The target was peptide deformylase from Roseobacteraceae.

Target sequence: MAGVRSMIRTMREILTILEHPHPCLRTVCAPAKGEVNGLIRGMFDAMYRAPGRGLAAPQVGEPIRLFVMDPSWRDGLPDPRVFVNPEIVARQGHQVNEEACLSIPGTTRRLERARRVVLAYDGRNGRRQESFEGFVAAIVQHEVDHLDGVLILDHPQAA

Starting minibinder: DRYRELLLLDLRDMLRAYREIQRLLDEGRVDEARRLLAETRENAAFASWNAWIVIGTPEAKEADRLADELDRRKKAIRRALGVSPDDADRGRI

In silico complex, binder last:
Amino acid sequence: MAGVRSMIRTMREILTILEHPHPCLRTVCAPAKGEVNGLIRGMFDAMYRAPGRGLAAPQVGEPIRLFVMDPSWRDGLPDPRVFVNPEIVARQGHQVNEEACLSIPGTTRRLERARRVVLAYDGRNGRRQESFEGFVAAIVQHEVDHLDGVLILDHPQAA
Amino acid sequence: DRYRELLLLDLRDMLRAYREIQRLLDEGRVDEARRLLAETRENAAFASWNAWIVIGTPEAKEADRLADELDRRKKAIRRALGVSPDDADRGRI
């Protein structure tokens, strides 16, 4: 290895995405505490390889309130985001999206979601709030569901 | 100590990349800017979160400053490319 930085950047976790009906997918996750950098790296790696636009920690066997997303990397416009201890604090409107889940291969569901959400989460300088709309709001709601043991299978199909 | 130094190096590397992306956009070199942006996806996520890890250290203020600039430049780059939160790809989640 050329140096410590090179060693850290090449160090990786190979995470397996758990598939329904694995019991971790039904766990109401505990708050994330302590250092999660290795997990975050592994989660992004798993999400990009799958490929996906979001991944929640219970999908890789870690029942903590953490998810990652990148809604536009497949369009050449990556926007990787990490949300620690997220909570949806407001929902407005409605939309229908076709959703698949990395933990439920071969299944898609048309689901109704709020069109806009406000998400509270732990930032580096304290609790933050951020608004999401449309497709990205649907990703956020999908991933937060995972933290509560909720799968797309639990939602009624939209027309 | 060594970990903290590497964290700051990561932040500086990512900031260098975003400054270059912005420079390419200012010069009208959109395709080069998109390629460089695509290459930074994993490192950008790591750098942003690594800034949080140094809270309570002598390096915390510098890390915060670098991460704040990184966030500002990311937003400016996405505006220049015409991407908005409402215009994200509508493919399956």

All structures and outcomes here are computed predictions, and no binding was measured.

The first mutant changed binder asparagine 43 to glycine and isoleucine 53 to tyrosine, both in helix 2. Predicted binding stayed about the same. Gly43 gave up a hydrogen bond to target Arg9, while Tyr53 extended a contact with target Asn37 across Gly34, Glu35 and Val36 and hydrogen bonded to the Gly34 backbone. Loss and gain may have cancelled. The starting design remained the template, the best design so far and the base for the next mutant.

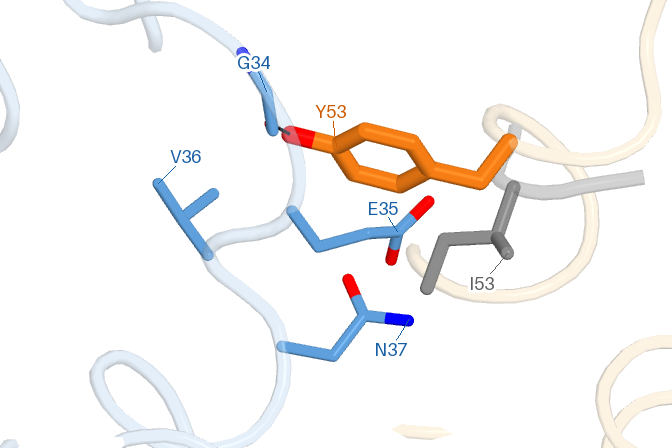
Isoleucine 53 to tyrosine, with the old side chain gray, the new one orange, and target Gly34, Glu35, Val36 and Asn37 blue. Throughout, dashed lines are the polar contacts of just the one model drawn; the text goes by what most predictions agree on, which may be fewer bonds.

Changing aspartate 71 to asparagine and lysine 74 to glutamine in binder helix 3 was predicted to weaken binding. Asp71 had formed a salt bridge with target Arg124, and Lys74 with target Asp79, although it also lay near the like-charged Arg81. Neutral amides cannot supply that ionic attraction, which may explain the result. However, the mutant could not be placed reliably on the target, and neither replacement was tested alone. Both were dropped.

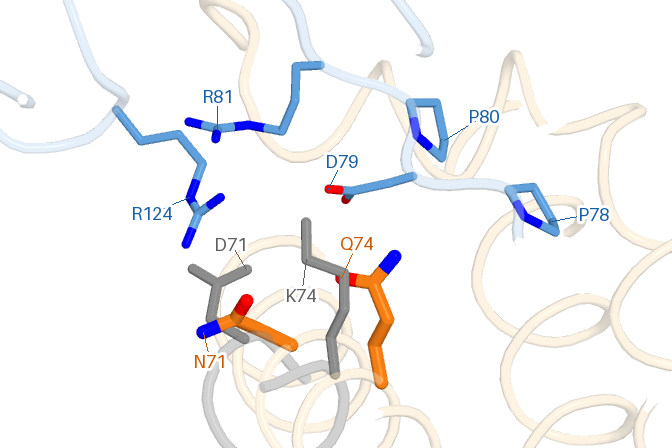
Aspartate 71 to asparagine and lysine 74 to glutamine, with target Asp79, Arg81 and Arg124.

Arginine 2 to methionine, at the start of binder helix 1, made no real difference to predicted binding. Arg2 had no consistent partner, and the methionine only grazed target Met7, probably burying too little surface to matter. The template was unchanged.

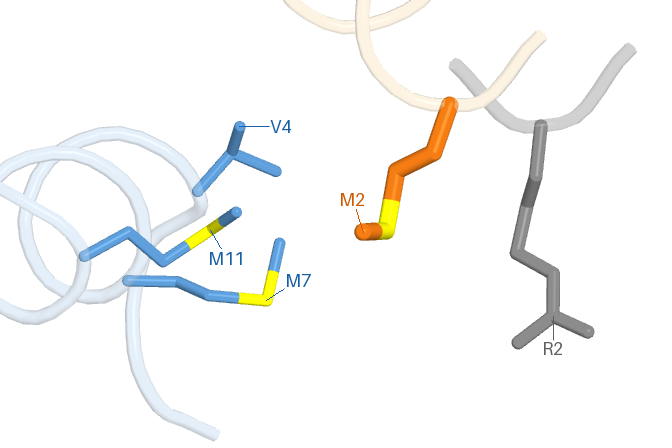
Arginine 2 to methionine, with target Val4, Met7 and Met11.

With aspartate 10 to valine, also in helix 1, the modelled interface improved. Asp10 had formed a salt bridge with target Arg5, whereas Val10 made no lasting contact, so the local contacts did not explain the gain. The binder shifted, however, bringing its Ala38 against target Gly76, Trp49 against target Arg41 and Lys74 against target Asp79, while shedding other contacts, including that of its Leu37 with target Pro78. Removing the charge may have allowed a better overall seating. This mutant became the template.

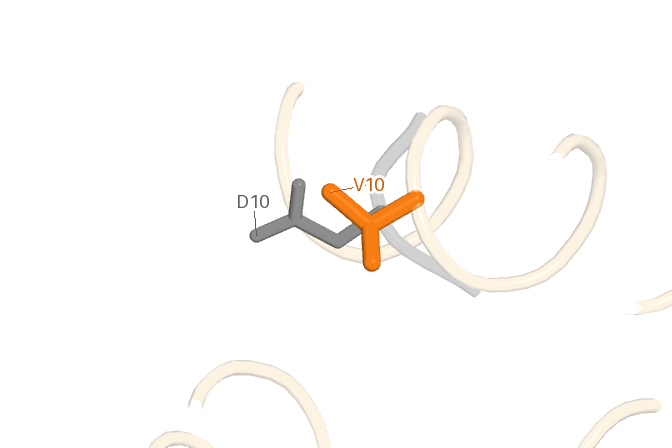
Aspartate 10 to valine, with the old binder laid onto the new pose and no target residue near enough to draw.

Arginine 92 to lysine, in the binder's C-terminal loop, left predicted binding essentially level. The backbone hydrogen bond to target Arg53 survived, as might be expected of a main-chain interaction. Packing against target Glu98 and Thr108 disappeared, apparently at little cost. The template kept Arg92.

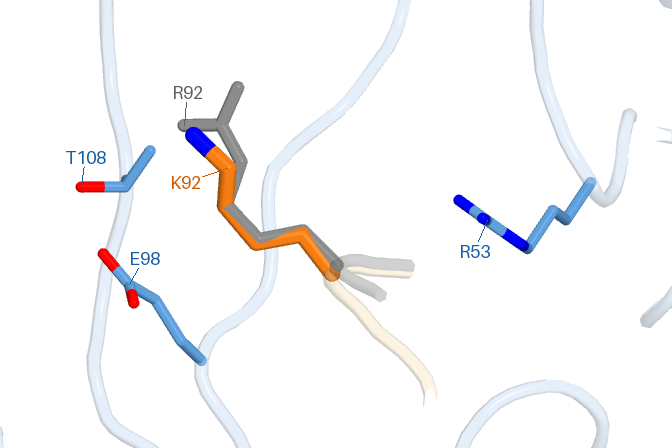
Arginine 92 to lysine, with target Arg53, Glu98 and Thr108.

Tryptophan 49 to alanine, in binder helix 2, gave a far better predicted binder. The indole had lain against target Met7, Asn37, Ile40 and Arg41, and the small methyl group now sat against Ile40, Arg41 and Phe44. Binder Tyr3 and Leu6 also reached target Met11, and the backbone of binder Glu39 hydrogen bonded to target Arg5. A likely reading is that tryptophan had been too bulky to let the binder settle against this target helix. Ala49 joined Val10 in the template.

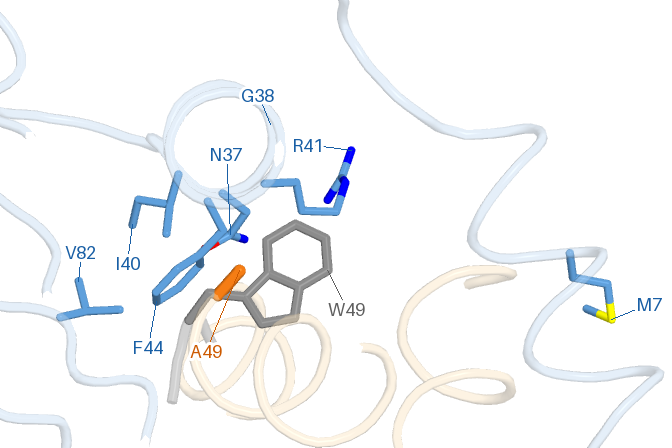
Tryptophan 49 to alanine, with target Met7, Asn37, Ile40, Arg41 and Phe44.

At the same position, alanine 49 to leucine made the modelled interface deteriorate. Leu49 touched target Asn37 and Ile40 but no longer Arg41 or Phe44. Despite some new contacts elsewhere, its binder neighbours suffered: Ser48 lost a hydrogen bond to the target Pro80 backbone, Asn50 lost its bond to target Arg41, and Trp52 left target Gly123. Even a medium-sized hydrophobic side chain seemed to crowd the site, so alanine stayed.

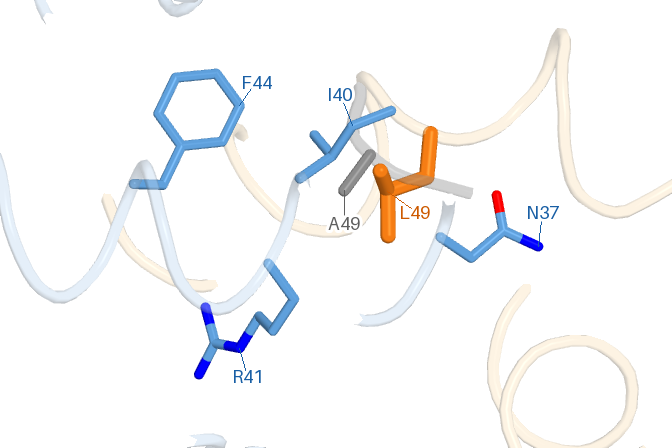
Alanine 49 to leucine, with target Asn37, Ile40, Arg41 and Phe44.

Aspartate 89 to lysine reversed a charge in the binder's terminal loop, with little effect on predicted binding. Asp89 had no stable contact in this template. Lys89 rested against target Phe135, and binder Arg92 and Ile93 picked up contacts with target Ala100. These additions brought no clear advantage, and the replacement was not kept.

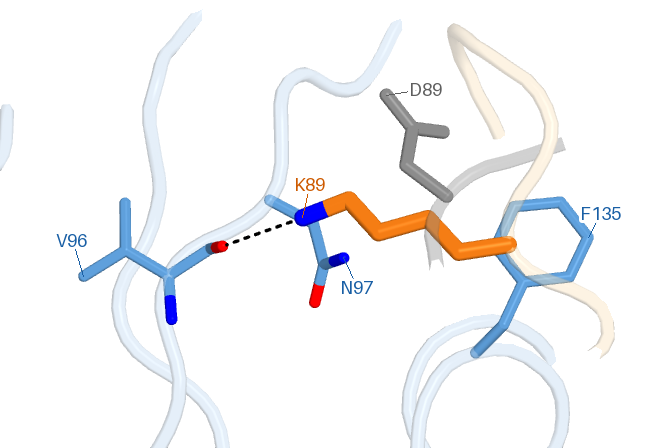
Aspartate 89 to lysine, with target Val96, Asn97 and Phe135.

A mutant combining alanine 49 to tryptophan with asparagine 50 to alanine, in binder helix 2, was predicted to bind worse. Trp49 traded target Phe44 for Asn37, and Ala50 could not maintain the hydrogen bond to target Arg41. Binder Ser48 again lost its bond to the target Pro80 backbone. This fitted the idea of crowding at position 49, although the loss of Asn50 may also have contributed. Neither replacement was carried forward.

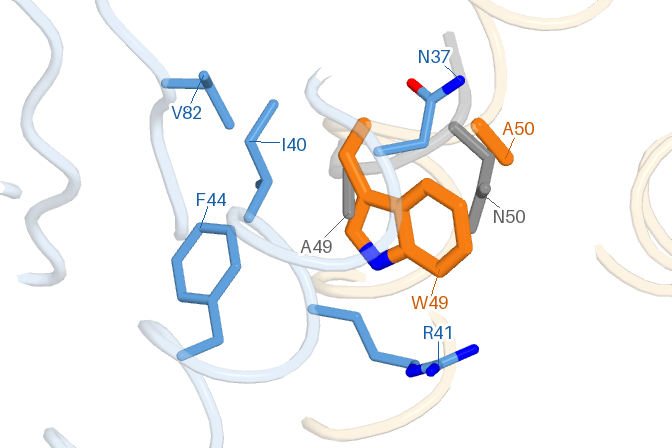
Alanine 49 to tryptophan and asparagine 50 to alanine, with target Asn37, Ile40, Arg41 and Phe44.

Isoleucine 93 to phenylalanine, at the binder's C terminus, produced a comparable predicted binder. Both side chains lay against target Glu99, Phe135, Ala138, Ile139 and His142. Phe93 exchanged target Asn97 for Arg53 and added a main-chain hydrogen bond with target Ala100. This partly hydrophobic patch seemed to accept the ring without preferring it, and Ile93 remained.

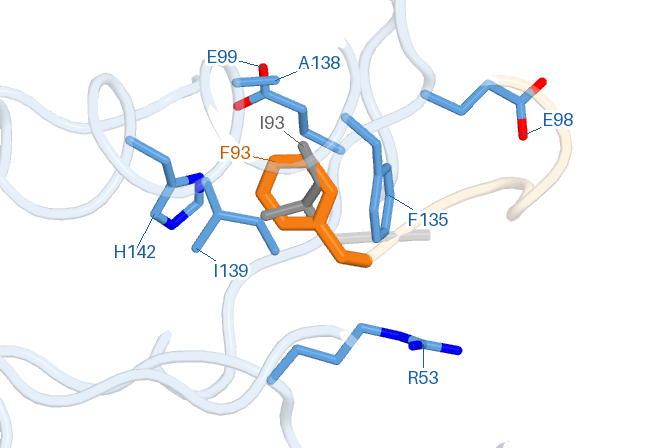
Isoleucine 93 to phenylalanine, with target Arg53, Glu99, Phe135, Ile139 and His142.

Tyrosine 3 to glutamate in binder helix 1, together with asparagine 43 to leucine in helix 2, was predicted to strengthen binding. Glu3 stayed in contact with target Met11 and formed a salt bridge with target Arg41, where tyrosine had offered a hydrogen bond. Asn43 had only brushed target Met1, Val4, Arg5 and Ile8, whereas leucine nestled against this largely nonpolar surface. Binder Val10 now met target Ile8, and binder Asp13 and Ala17 engaged target Met1. Both charge pairing and hydrophobic burial were plausible causes, but their shares could not be separated. Both replacements entered the template.

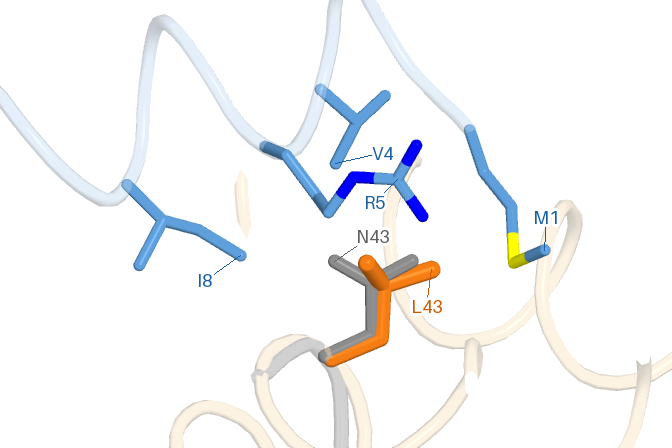
Asparagine 43 to leucine, with target Met1, Val4, Arg5 and Ile8.

After isoleucine 93 to glutamate, predicted binding was much as before. The binder's last residue let go of target Glu99, Ile139 and His142 and lost its main-chain bond with Ala100, understandably for a carboxylate beside acidic and nonpolar groups. Elsewhere, binder Leu9 reached target Met7 and binder Glu42 paired with target Arg5. Either those gains compensated or the terminus contributed little. The template stood.

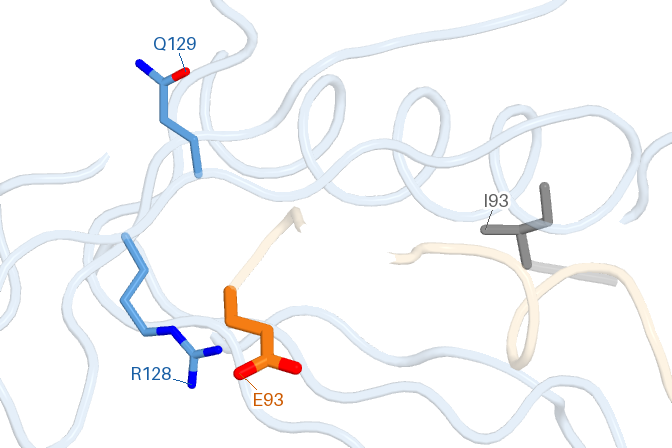
Isoleucine 93 to glutamate, with the old binder laid onto the new pose and target Arg128 and Gln129 drawn.

Tryptophan 52 to leucine in binder helix 2 and arginine 78 to asparagine in helix 3 together had no clear effect on predicted binding. Trp52 had covered target Val84, Asp122, Gly123 and Arg124, of which leucine retained only Arg124. The shorter Asn78 lost hydrogen bonds to target Ser72 and the Leu77 backbone. A new salt bridge from binder Asp68 to target Arg124 may have helped, but the contacts did not fully explain the tolerance. The pair was set aside.

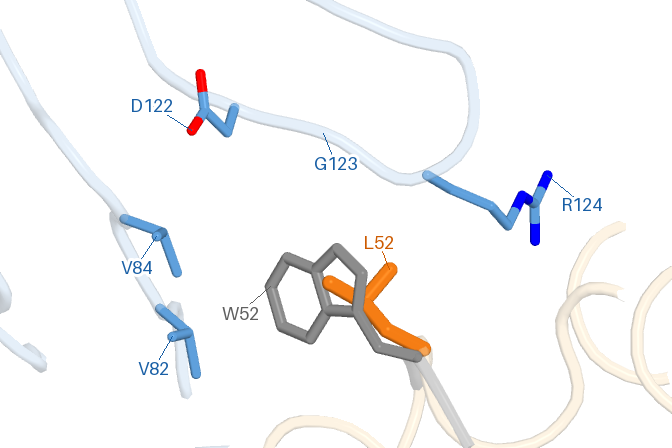
Tryptophan 52 to leucine, with target Val84, Asp122, Gly123 and Arg124.

With arginine 34 to lysine in binder helix 2, the modelled interface neither improved nor deteriorated. Arg34 had hydrogen bonded to the backbone of target Asp75, while lysine only skimmed Gly76 in the same loop. That bond appeared dispensable, though the template retained arginine.

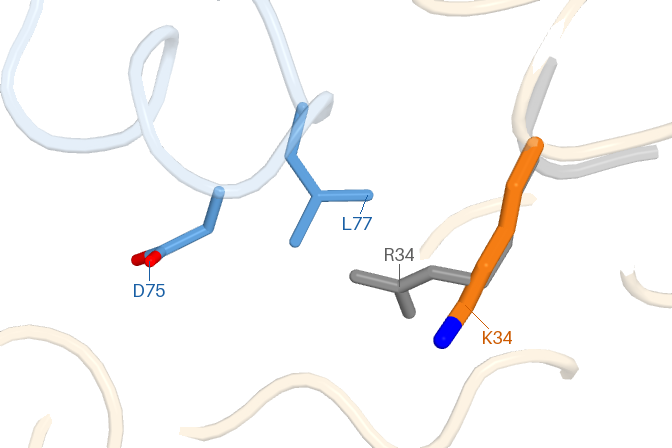
Arginine 34 to lysine, with target Asp75 and Leu77.

Phenylalanine 46 to glutamate in helix 2, paired with isoleucine 93 to methionine at the terminus, made a poorer predicted binder. Phe46 had rested against target Ile8, Met11 and Arg41. Glu46 gained a salt bridge with that arginine but lost Met11 and put a charge beside Ile8, while binder Ala17 and Thr40 parted from target Met1. Met93 occupied roughly the same patch as isoleucine, without the main-chain bond to target Ala100. Since position 93 had tolerated other replacements, the lost aromatic ring was the likelier cause, though no mutant isolated it. Both were discarded.

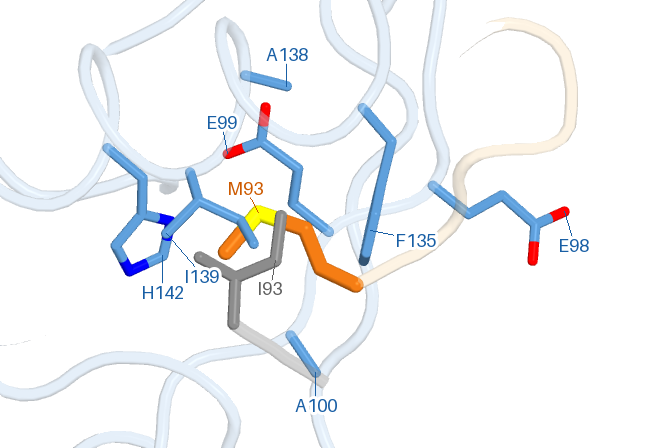
Isoleucine 93 to methionine, with the old binder laid onto the new pose beside target Glu99, Phe135, Ile139 and His142.

Changing alanine 38 to asparagine and arginine 41 to leucine in binder helix 2 scarcely altered predicted binding. Asn38 still touched target Gly76, and Leu41 kept the arginine's contacts with target Tyr48, Trp73 and Pro78. This suggested that binder Arg41 served more as packing surface than as a charge. Neither replacement was adopted.

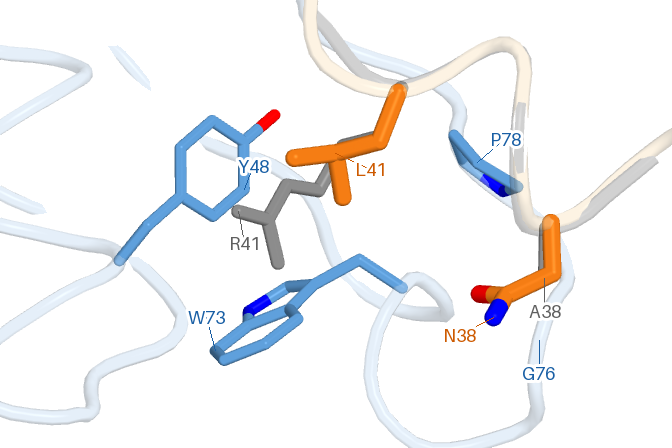
Alanine 38 to asparagine and arginine 41 to leucine, with target Tyr48, Trp73, Gly76 and Pro78.

Aspartate 64 to lysine, in binder helix 3, gave a mutant predicted to bind about as well as the template. The salt bridge to target Arg124 vanished and lysine found no regular partner. Binder Asp89 also lost its pairing with target Arg53. Surface salt bridges compete with water and often contribute little, which may have applied here. Asp64 was retained.

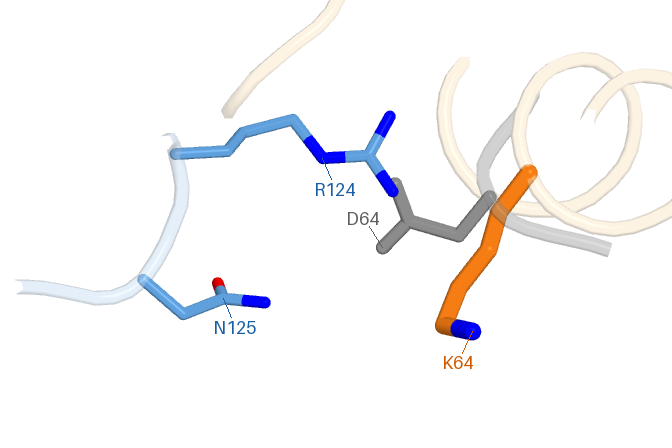
Aspartate 64 to lysine, with target Arg124 and Asn125.

The best design overall carried tyrosine 3 to glutamate, aspartate 10 to valine, asparagine 43 to leucine and tryptophan 49 to alanine. It was predicted to bind far better than the start, with a confidently modelled interface.

Final sequence: DRERELLLLVLRDMLRAYREIQRLLDEGRVDEARRLLAETRELAAFASANAWIVIGTPEAKEADRLADELDRRKKAIRRALGVSPDDADRGRI

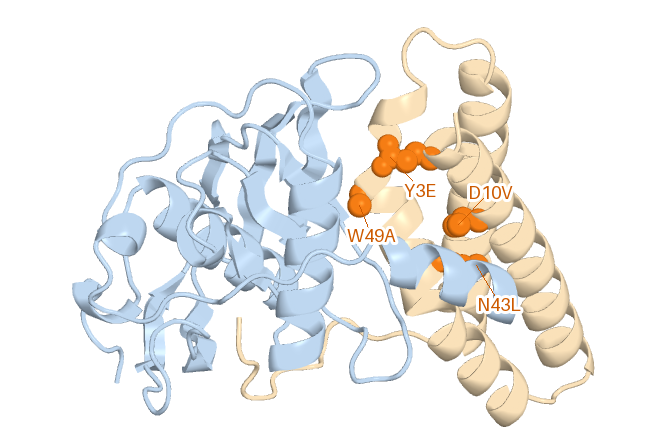
The final complex, with the target pale blue, the binder pale orange and side chains that differ from the start as orange spheres.

For this target, the predictions favor a binder whose helix 2 fits closely against target Ile40, Arg41 and Phe44. The clearest preference is for a small side chain at binder position 49, where alanine outperformed both leucine and tryptophan. Facing the target's N-terminal helix, they favor nonpolar binder residues: Val10 and, on the evidence of paired replacements, Leu43 and Phe46. The favored design surrounds these with polar partners, placing binder Glu3 and Asn50 at target Arg41 and binder Ser48 at the target Pro80 backbone.

The predictions argue against bulk at binder position 49 and aspartate at 10, and more tentatively against glutamate at 46 or neutralizing Asp71 and Lys74 together. They were largely indifferent to the replacements tried at positions 34, 38, 41, 52, 64 and 78, and to single replacements in the terminal loop, so a modelled contact alone is weak evidence that a residue carries the interface.